Client: The target is a transmembrane protein from Alphaproteobacteria: MAAASSGQTTAQAVHAFWFEEATPEQWFVRDRAFDRAISERFGAAHQAACEARLDDWQATARGALALILLLDQFSRNIYRDDARAFAQDVLALEAAKQALARSFDQHRPDREKAFFYMPFMHSENLTVQEQSVALFKANQPASDNLRYAIEHHEIIAQFGRFPHRNQVLGRPSTPEEIAFLDAGGFNP

The starting nanobody, numbered sequentially, is: QVQLQESGGGLVQAGGSLRLSCAASGTTIKFIALGWYRQAPGKEREFVAAILFFGFTVYADSVKGRFTISRDNAKNTVYLQMNSLKPEDTAVYYCAVLNGGYLDPDDVKYWGQGTQVTVSS

Here is the predicted structure of the unmutated complex.
Amino acid sequence: MAAASSGQTTAQAVHAFWFEEATPEQWFVRDRAFDRAISERFGAAHQAACEARLDDWQATARGALALILLLDQFSRNIYRDDARAFAQDVLALEAAKQALARSFDQHRPDREKAFFYMPFMHSENLTVQEQSVALFKANQPASDNLRYAIEHHEIIAQFGRFPHRNQVLGRPSTPEEIAFLDAGGFNP
Amino acid sequence: QVQLQESGGGLVQAGGSLRLSCAASGTTIKFIALGWYRQAPGKEREFVAAILFFGFTVYADSVKGRFTISRDNAKNTVYLQMNSLKPEDTAVYYCAVLNGGYLDPDDVKYWGQGTQVTVSS
Repeated sequence: MAAASSGQTTAQAVHAFWFEEATPEQWFVRDRAFDRAISERFGAAHQAACEARLDDWQATARGALALILLLDQFSRNIYRDDARAFAQDVLALEAAKQALARSFDQHRPDREKAFFYMPFMHSENLTVQEQSVALFKANQPASDNLRYAIEHHEIIAQFGRFPHRNQVLGRPSTPEEIAFLDAGGFNP
Repeated sequence: QVQLQESGGGLVQAGGSLRLSCAASGTTIKFIALGWYRQAPGKEREFVAAILFFGFTVYADSVKGRFTISRDNAKNTVYLQMNSLKPEDTAVYYCAVLNGGYLDPDDVKYWGQGTQVTVSS
């Protein structure tokens, strides 16, 4: 368990915020006030996670999930329309792989399971996208989350990357990606 | 280029139902977030309902339980089923392509032409 130094954020506080204080609407609808609240309240913990200073949170299922949330989800809340939203995706995926190797997802509610798997869904690697679909198919076959995973896989299969990230990442878009983005695109 | 064409508006008595349709061209609606907005005379456009990238639906409090947003990817069409209509629902209804998961009308990427719904008492 990560030690909260001088009243710093705990893994339990992160977990409770996401699953008890936040609503599913807040997970999917972009809200500037919600994003600001995350940045103000959890910005220091997010920075610590990015610097690999919270690795001992991985000792428990709840702590591992809290670390994944900081790296995968809170990065996106804190850094809208900014490359830093995606900068921790590799670390989040590694944390998720470690959690799954220890079966930390298997005894958690379905809502929590989904967030153990989301780092796989966010990868631009096609093999990892196939793993994402397999995880949701095996563990949540009747949920909307399987459909989400399939849609992400289709984008990577078509383009090799998520075109909506190109601008903030400084990646020139192909004519096919430009046409896709101009038609509304995929910009979750 | 993206075009949205609403249909299905009209005059209906309070308590009645209408189904609005929004046919999209120049895009495949499967991968985009879509919404319905409305504007009553003298008021700003306000959010009514959205269906987001993941199929997650969200509704304004004033319409929850009465309105249902849905889509048919094969027909490239989004729908708004409006039940238990009230005079307060009288407005021009607009289909919209959303910018990410933002619901604020100022964040909307593309607007439809609008269709009038009038609910008489």

Consultant: Every structure and every effect on binding here is computed, not measured.

Client: What does L52F+Y110W do to the nanobody?

Consultant: It is expected to hurt badly. L52 in CDR2 rests against target F28 and V29, while Y110 in CDR3 hydrogen-bonds to the backbone of target D182. With both enlarged, no reliable complex is predicted. Crowding is plausible, but either edit could be responsible.

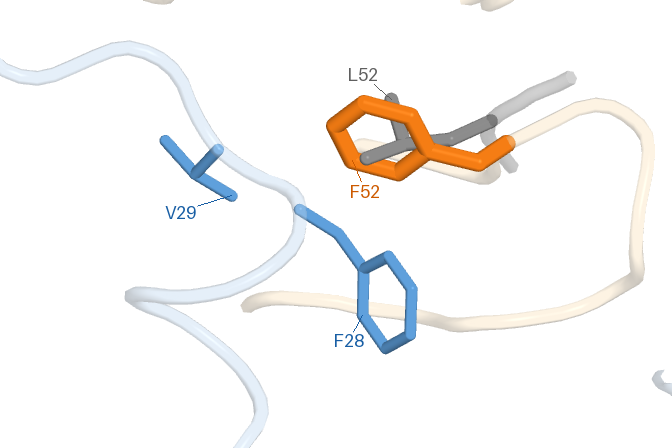
L52F is shown with the old side chain gray, the new one orange, and target F28 and V29 blue. Only one of the repeated predictions is pictured each time, with dashes for its possible hydrogen bonds; some don't hold up in repeat predictions, and the text doesn't count them.

Client: And G55S+Y102K?

Consultant: That is predicted to be very harmful. G55 in CDR2 grazes target R147, and Y102 in CDR3 lies against target R30 and R32. The edited binder has no dependable placement, perhaps because lysine removes a ring and brings positive charge beside two arginines.

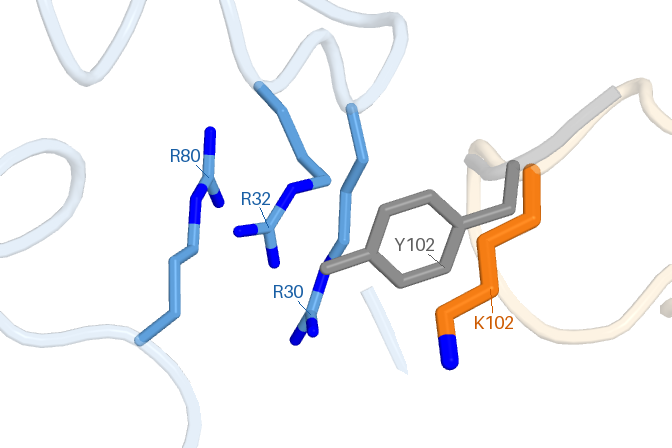
Y102K is shown with target R30, R32 and R80.

Client: What about L52F+G101D?

Consultant: This too is expected to hurt greatly. L52 contacts target F28 and V29, and G101 in CDR3 shares a backbone hydrogen bond with target R30. No convincing pose remains. L52F appears in two poor designs, though never alone.

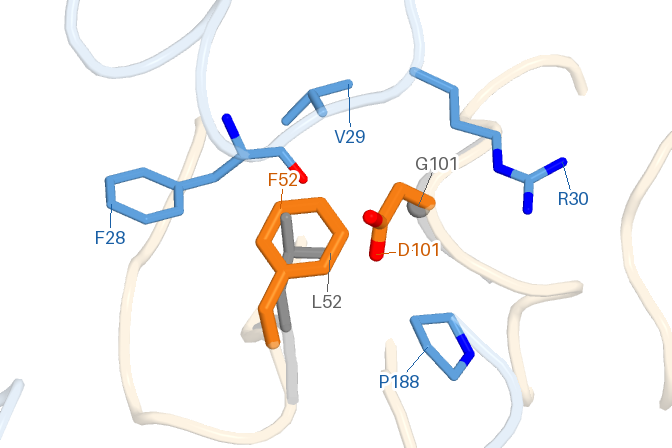
G101D and L52F appear with target F28, V29, R30 and P188.

Client: How does F56G+Y102E fare?

Consultant: It is predicted to be severely harmful. The binder gives up the CDR2 ring against target E25 and F28 and the CDR3 ring against target R30 and R32, and its placement becomes uncertain. A charge complementary to those arginines apparently cannot offset losing both.

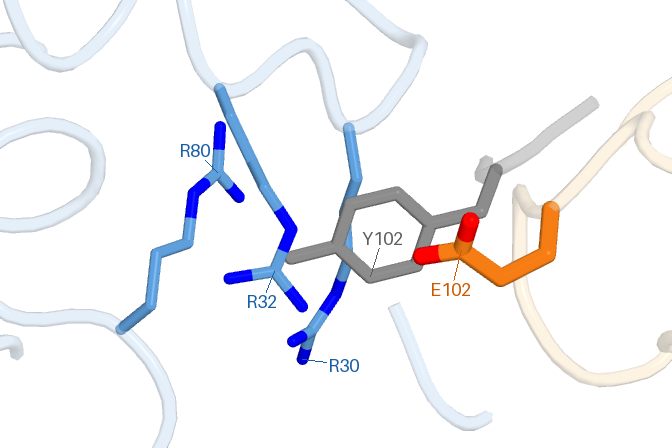
Y102E is drawn with target R30, R32 and R80.

Client: What happens with N99G+G101T?

Consultant: This pair is expected to help greatly and becomes the current lead. In CDR3, N99 only brushed target N187, whereas G99 hydrogen-bonds to it through its backbone. T101 keeps the backbone bond with target R30, and its hydroxyl adds bonds to the target backbone at F28 and R30. In CDR1, F31 gains contact with target E151 and a backbone bond with F186. The hydroxyl is an appealing explanation, but neither edit is isolated.

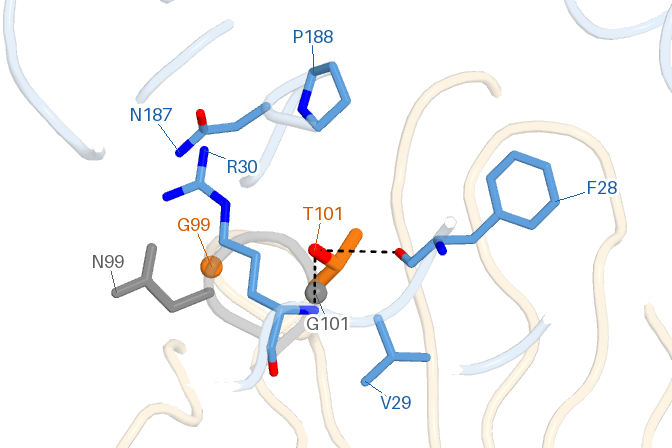
G101T and N99G appear with target F28, R30 and N187.

Client: Building on that, what about F31S+G100L?

Consultant: It is expected to hurt heavily. F31 nestles against target E151, E154, I155 and F180, while G100 in CDR3 scarcely meets target N187. No trustworthy complex emerges. Serine probably leaves the ring's site unfilled, and leucine may distort its loop.

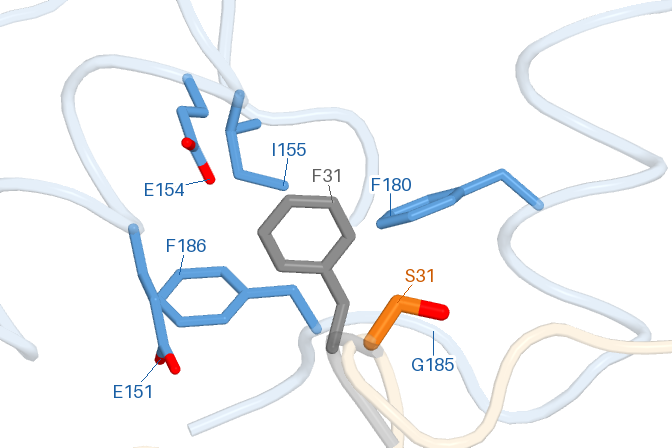
F31S is laid onto the earlier pose, with target E151, E154, I155 and F180.

Client: And F54R+L103R?

Consultant: The pair is predicted to be highly harmful. F54 in CDR2 touches target F28, D144 and Y148, and L103 in CDR3 covers target V29. The binder no longer docks reliably, plausibly because these largely hydrophobic spots accommodate charged side chains poorly.

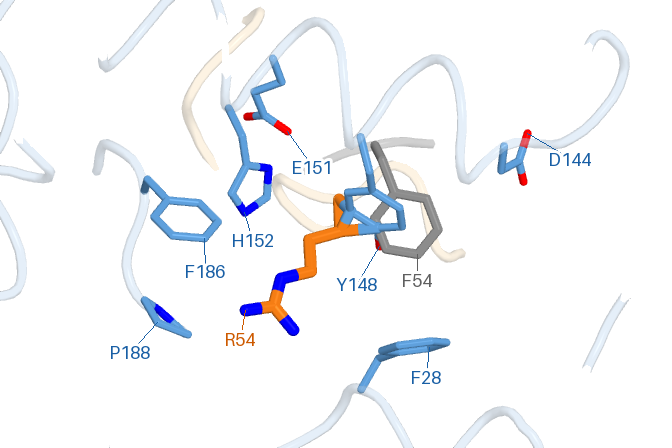
F54R is shown with target F28, D144 and Y148.

Client: What does L52V+V58H do?

Consultant: It is expected to hurt a great deal. Within CDR2, L52 meets target F28, and V58 meets target E25 and V29. Shortening one and making the other larger and more polar may spoil the fit, though there is no credible pose to inspect.

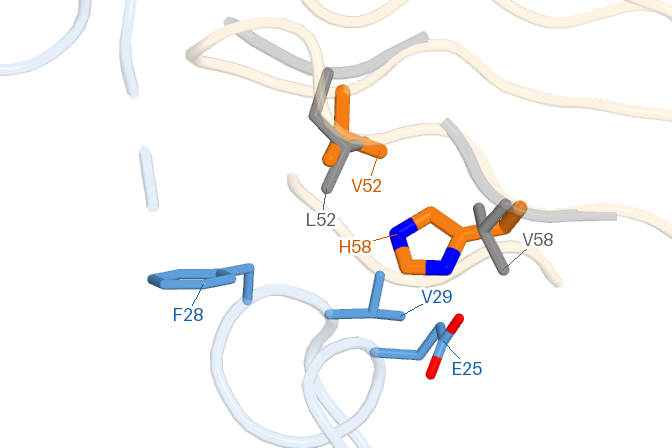
V58H and L52V appear with target E25, F28 and V29.

Client: What about G100Q alone?

Consultant: That single edit is predicted to be very harmful. G100 hardly reaches target N187, yet glutamine leaves the binder without a reliable placement. Contacts don't explain this; the loop may need glycine's small size or backbone freedom.

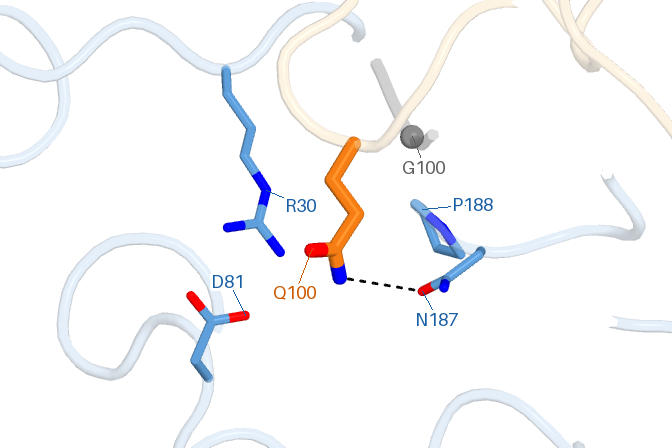
G100Q is drawn with target R30, D81, N187 and P188.

Client: How does T101G+K109R compare?

Consultant: It is expected to hurt. G101 retains the backbone bond with target R30 but lacks the hydroxyl's bonds. In CDR3, K109 touched target D182 and G184; R109 forms a salt bridge with D182 and a bond to the backbone of target L181. Binder G99 also loses its bond to target N187. The gains seemingly fail to cover the losses.

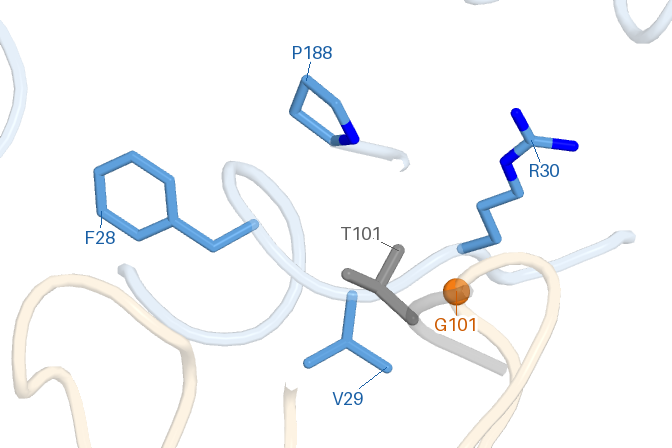
T101G is shown with target F28, V29, R30 and P188.

Client: And T101R+D107P?

Consultant: This design is predicted to be strongly harmful. It removes both the hydroxyl that bonds to target F28 and R30 and the salt bridge from D107 in CDR3 to target R32. Proline may also bend the loop, but the resulting pose is too uncertain to tell.

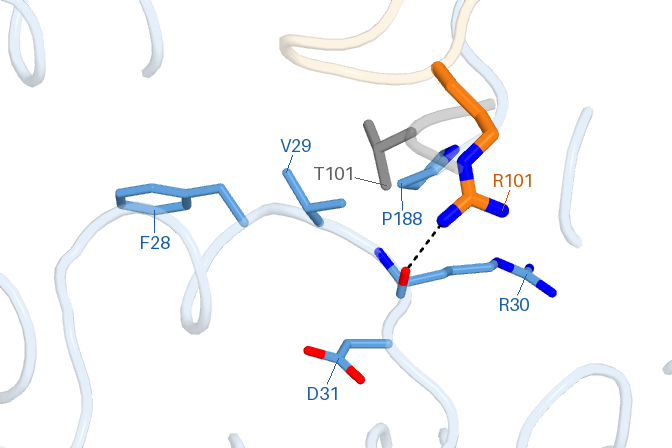
T101R appears with target F28, V29, R30 and D31.

Client: What comes of G55D+T101I?

Consultant: It is expected to hurt badly. G55 only skims target R147, while T101 bonds to the target backbone at F28 and R30. No dependable complex is predicted. Isoleucine is branched like threonine but lacks its hydroxyl, which may matter, although the aspartate could also contribute.

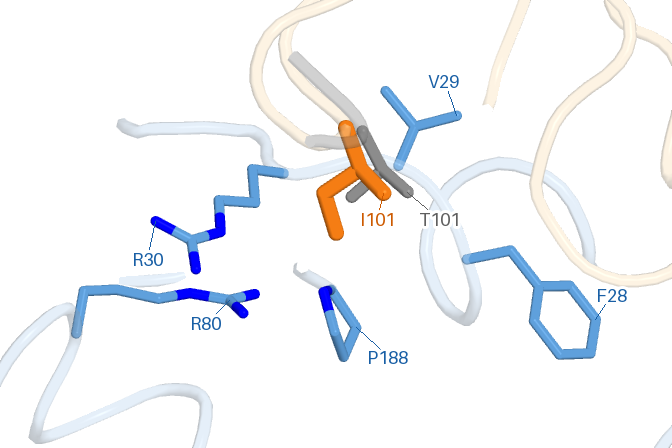
T101I is drawn with target F28, V29 and R30.

Client: What about K30E+F56L?

Consultant: Together they are predicted to be very harmful. In CDR1, K30's salt bridge with target E154 gives way to one between E30 and target R147. L56 keeps target F28 but drops P24 and E25. Binder F31 also loses target E154, I155 and F180, suggesting that the new bridge cannot repay so much lost packing.

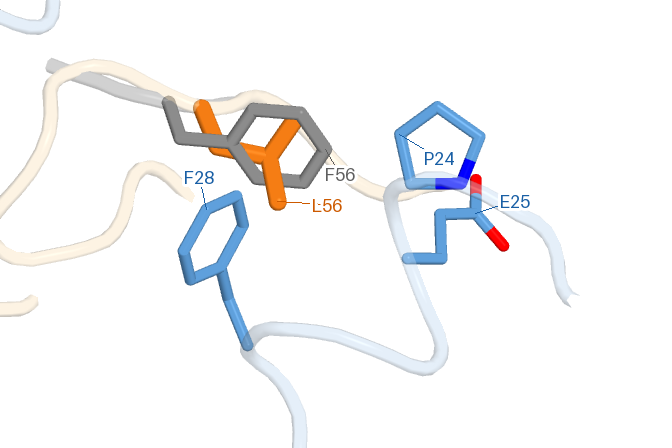
F56L is shown with target P24, E25 and F28.

Client: And G55E+G99N?

Consultant: This is predicted to be helpful, making it the current lead. E55 rests against target R147, which glycine hardly reached. Their opposite charges may suit each other, though no salt bridge is modelled. Binder F53 and F54 gain packing against target Y148 and R147, respectively. Restoring N99 gives up the bond to target N187, so that bond appears dispensable, but neither edit earns sole credit.

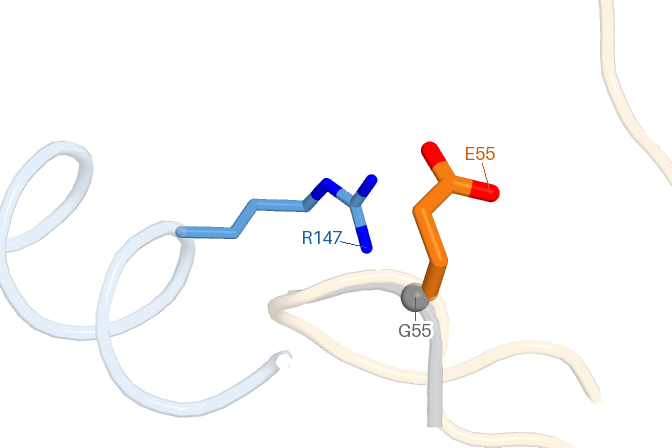
G55E appears beside target R147.

Client: From there, what does F56L+T101W do?

Consultant: It is expected to hurt severely. F56 spans target P24, E25 and F28, and T101 bonds to the target backbone at F28 and R30. With no convincing pose, I can only infer that leucine covers too little or tryptophan takes too much room.

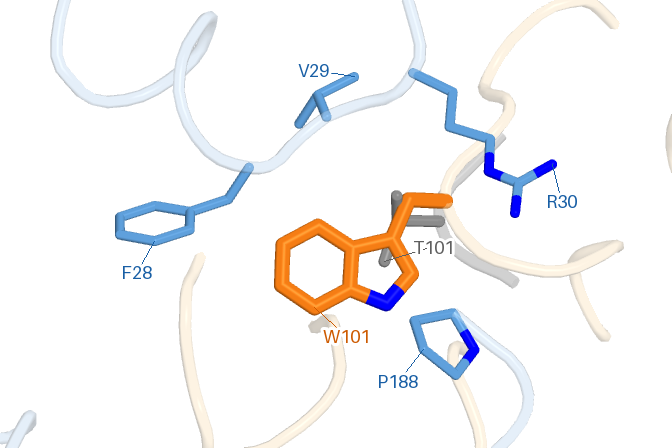
T101W is drawn with target F28, V29, R30 and P188.

Client: What about T101N by itself?

Consultant: It is predicted to be highly harmful. Threonine's bonds to target F28 and R30 give way to no reliable arrangement at all. Asparagine can also hydrogen-bond, so polarity alone seems insufficient; threonine's shape and hydroxyl position probably matter.

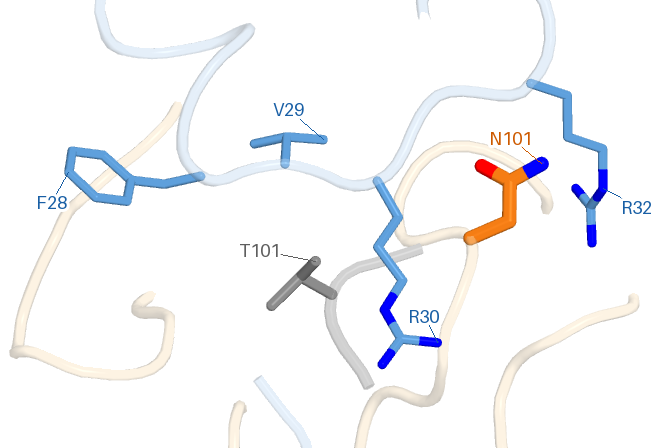
T101N is laid onto the earlier pose, with target F28, V29, R30 and R32.

Client: How does T27Y fare?

Consultant: This edit is expected to help and joins the current lead. In CDR1, T27 touched only target A183, whereas Y27 spreads across A179, F180 and A183. The broad ring likely suits this hydrophobic helix face. Binder F31 also trades packing against target F186 for a backbone bond with it.

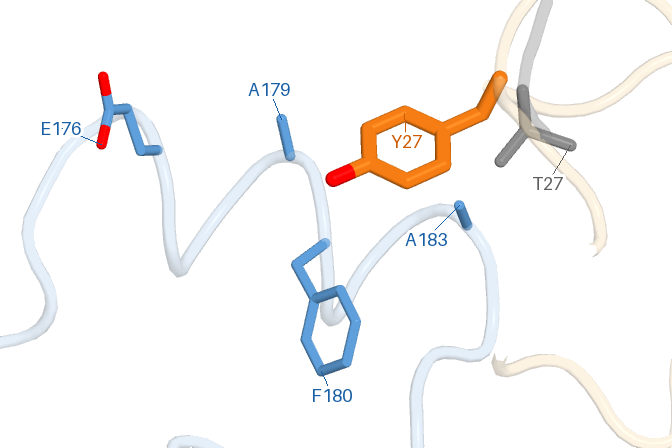
T27Y is shown with target E176, A179, F180 and A183.

Client: And I32P+F56W?

Consultant: That is predicted to be very harmful. I32 in CDR1 lay against target A183 and G184, but proline makes no lasting contact. W56 keeps target E25 and F28 while exchanging P24 for V29. The binder shifts, gaining a salt bridge from its K64 to target E25 but pulling Y27 off target A179 and F180. Either edit could drive the movement.

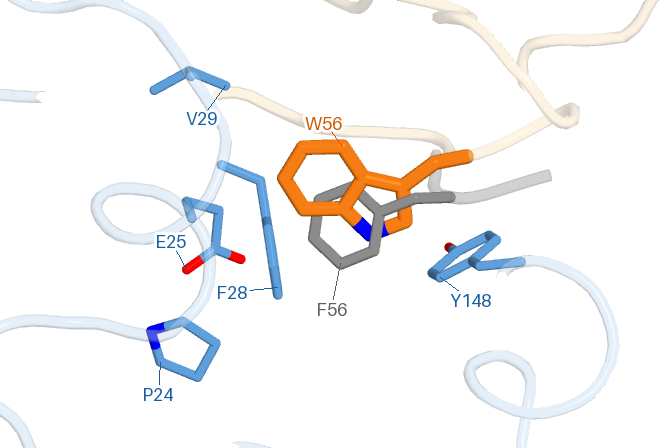
F56W appears with target P24, E25, F28 and V29.

Client: Which design is best overall?

Consultant: The one carrying T27Y+G55E+G101T, a combination expected to help greatly relative to the start: QVQLQESGGGLVQAGGSLRLSCAASGYTIKFIALGWYRQAPGKEREFVAAILFFEFTVYADSVKGRFTISRDNAKNTVYLQMNSLKPEDTAVYYCAVLNGTYLDPDDVKYWGQGTQVTVSS

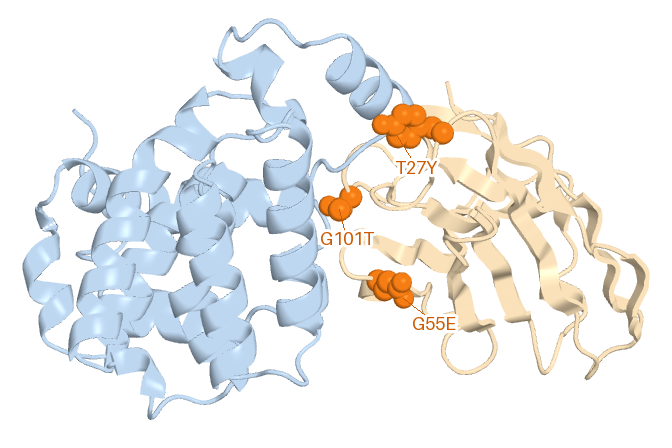
The final complex shows the target pale blue, the binder pale orange, and side chains differing from the start as orange spheres.

Client: So what does this target want from a binder?

Consultant: The predictions favor threonine at binder position 101, bonding to the target backbone at F28 and R30, with glycine beside it at 100. They favor tyrosine at 27 over target A179, F180 and A183 and, less certainly, glutamate at 55 against target R147.

Binder aromatics carry much of the remaining modelled interface: F31 against target I155 and F180, F53 and F54 around target Y148, F56 against target P24, E25 and F28, and Y102 against target R30 and R32. Binder K30 and D107 supply salt bridges to target E154 and R32.

The clearest edits to avoid are G100Q and T101N. The predictions also disfavor replacing the binder's rings at 31, 54, 56 or 102, resizing L52, or putting proline at 32 or 107, although that evidence comes only from paired edits.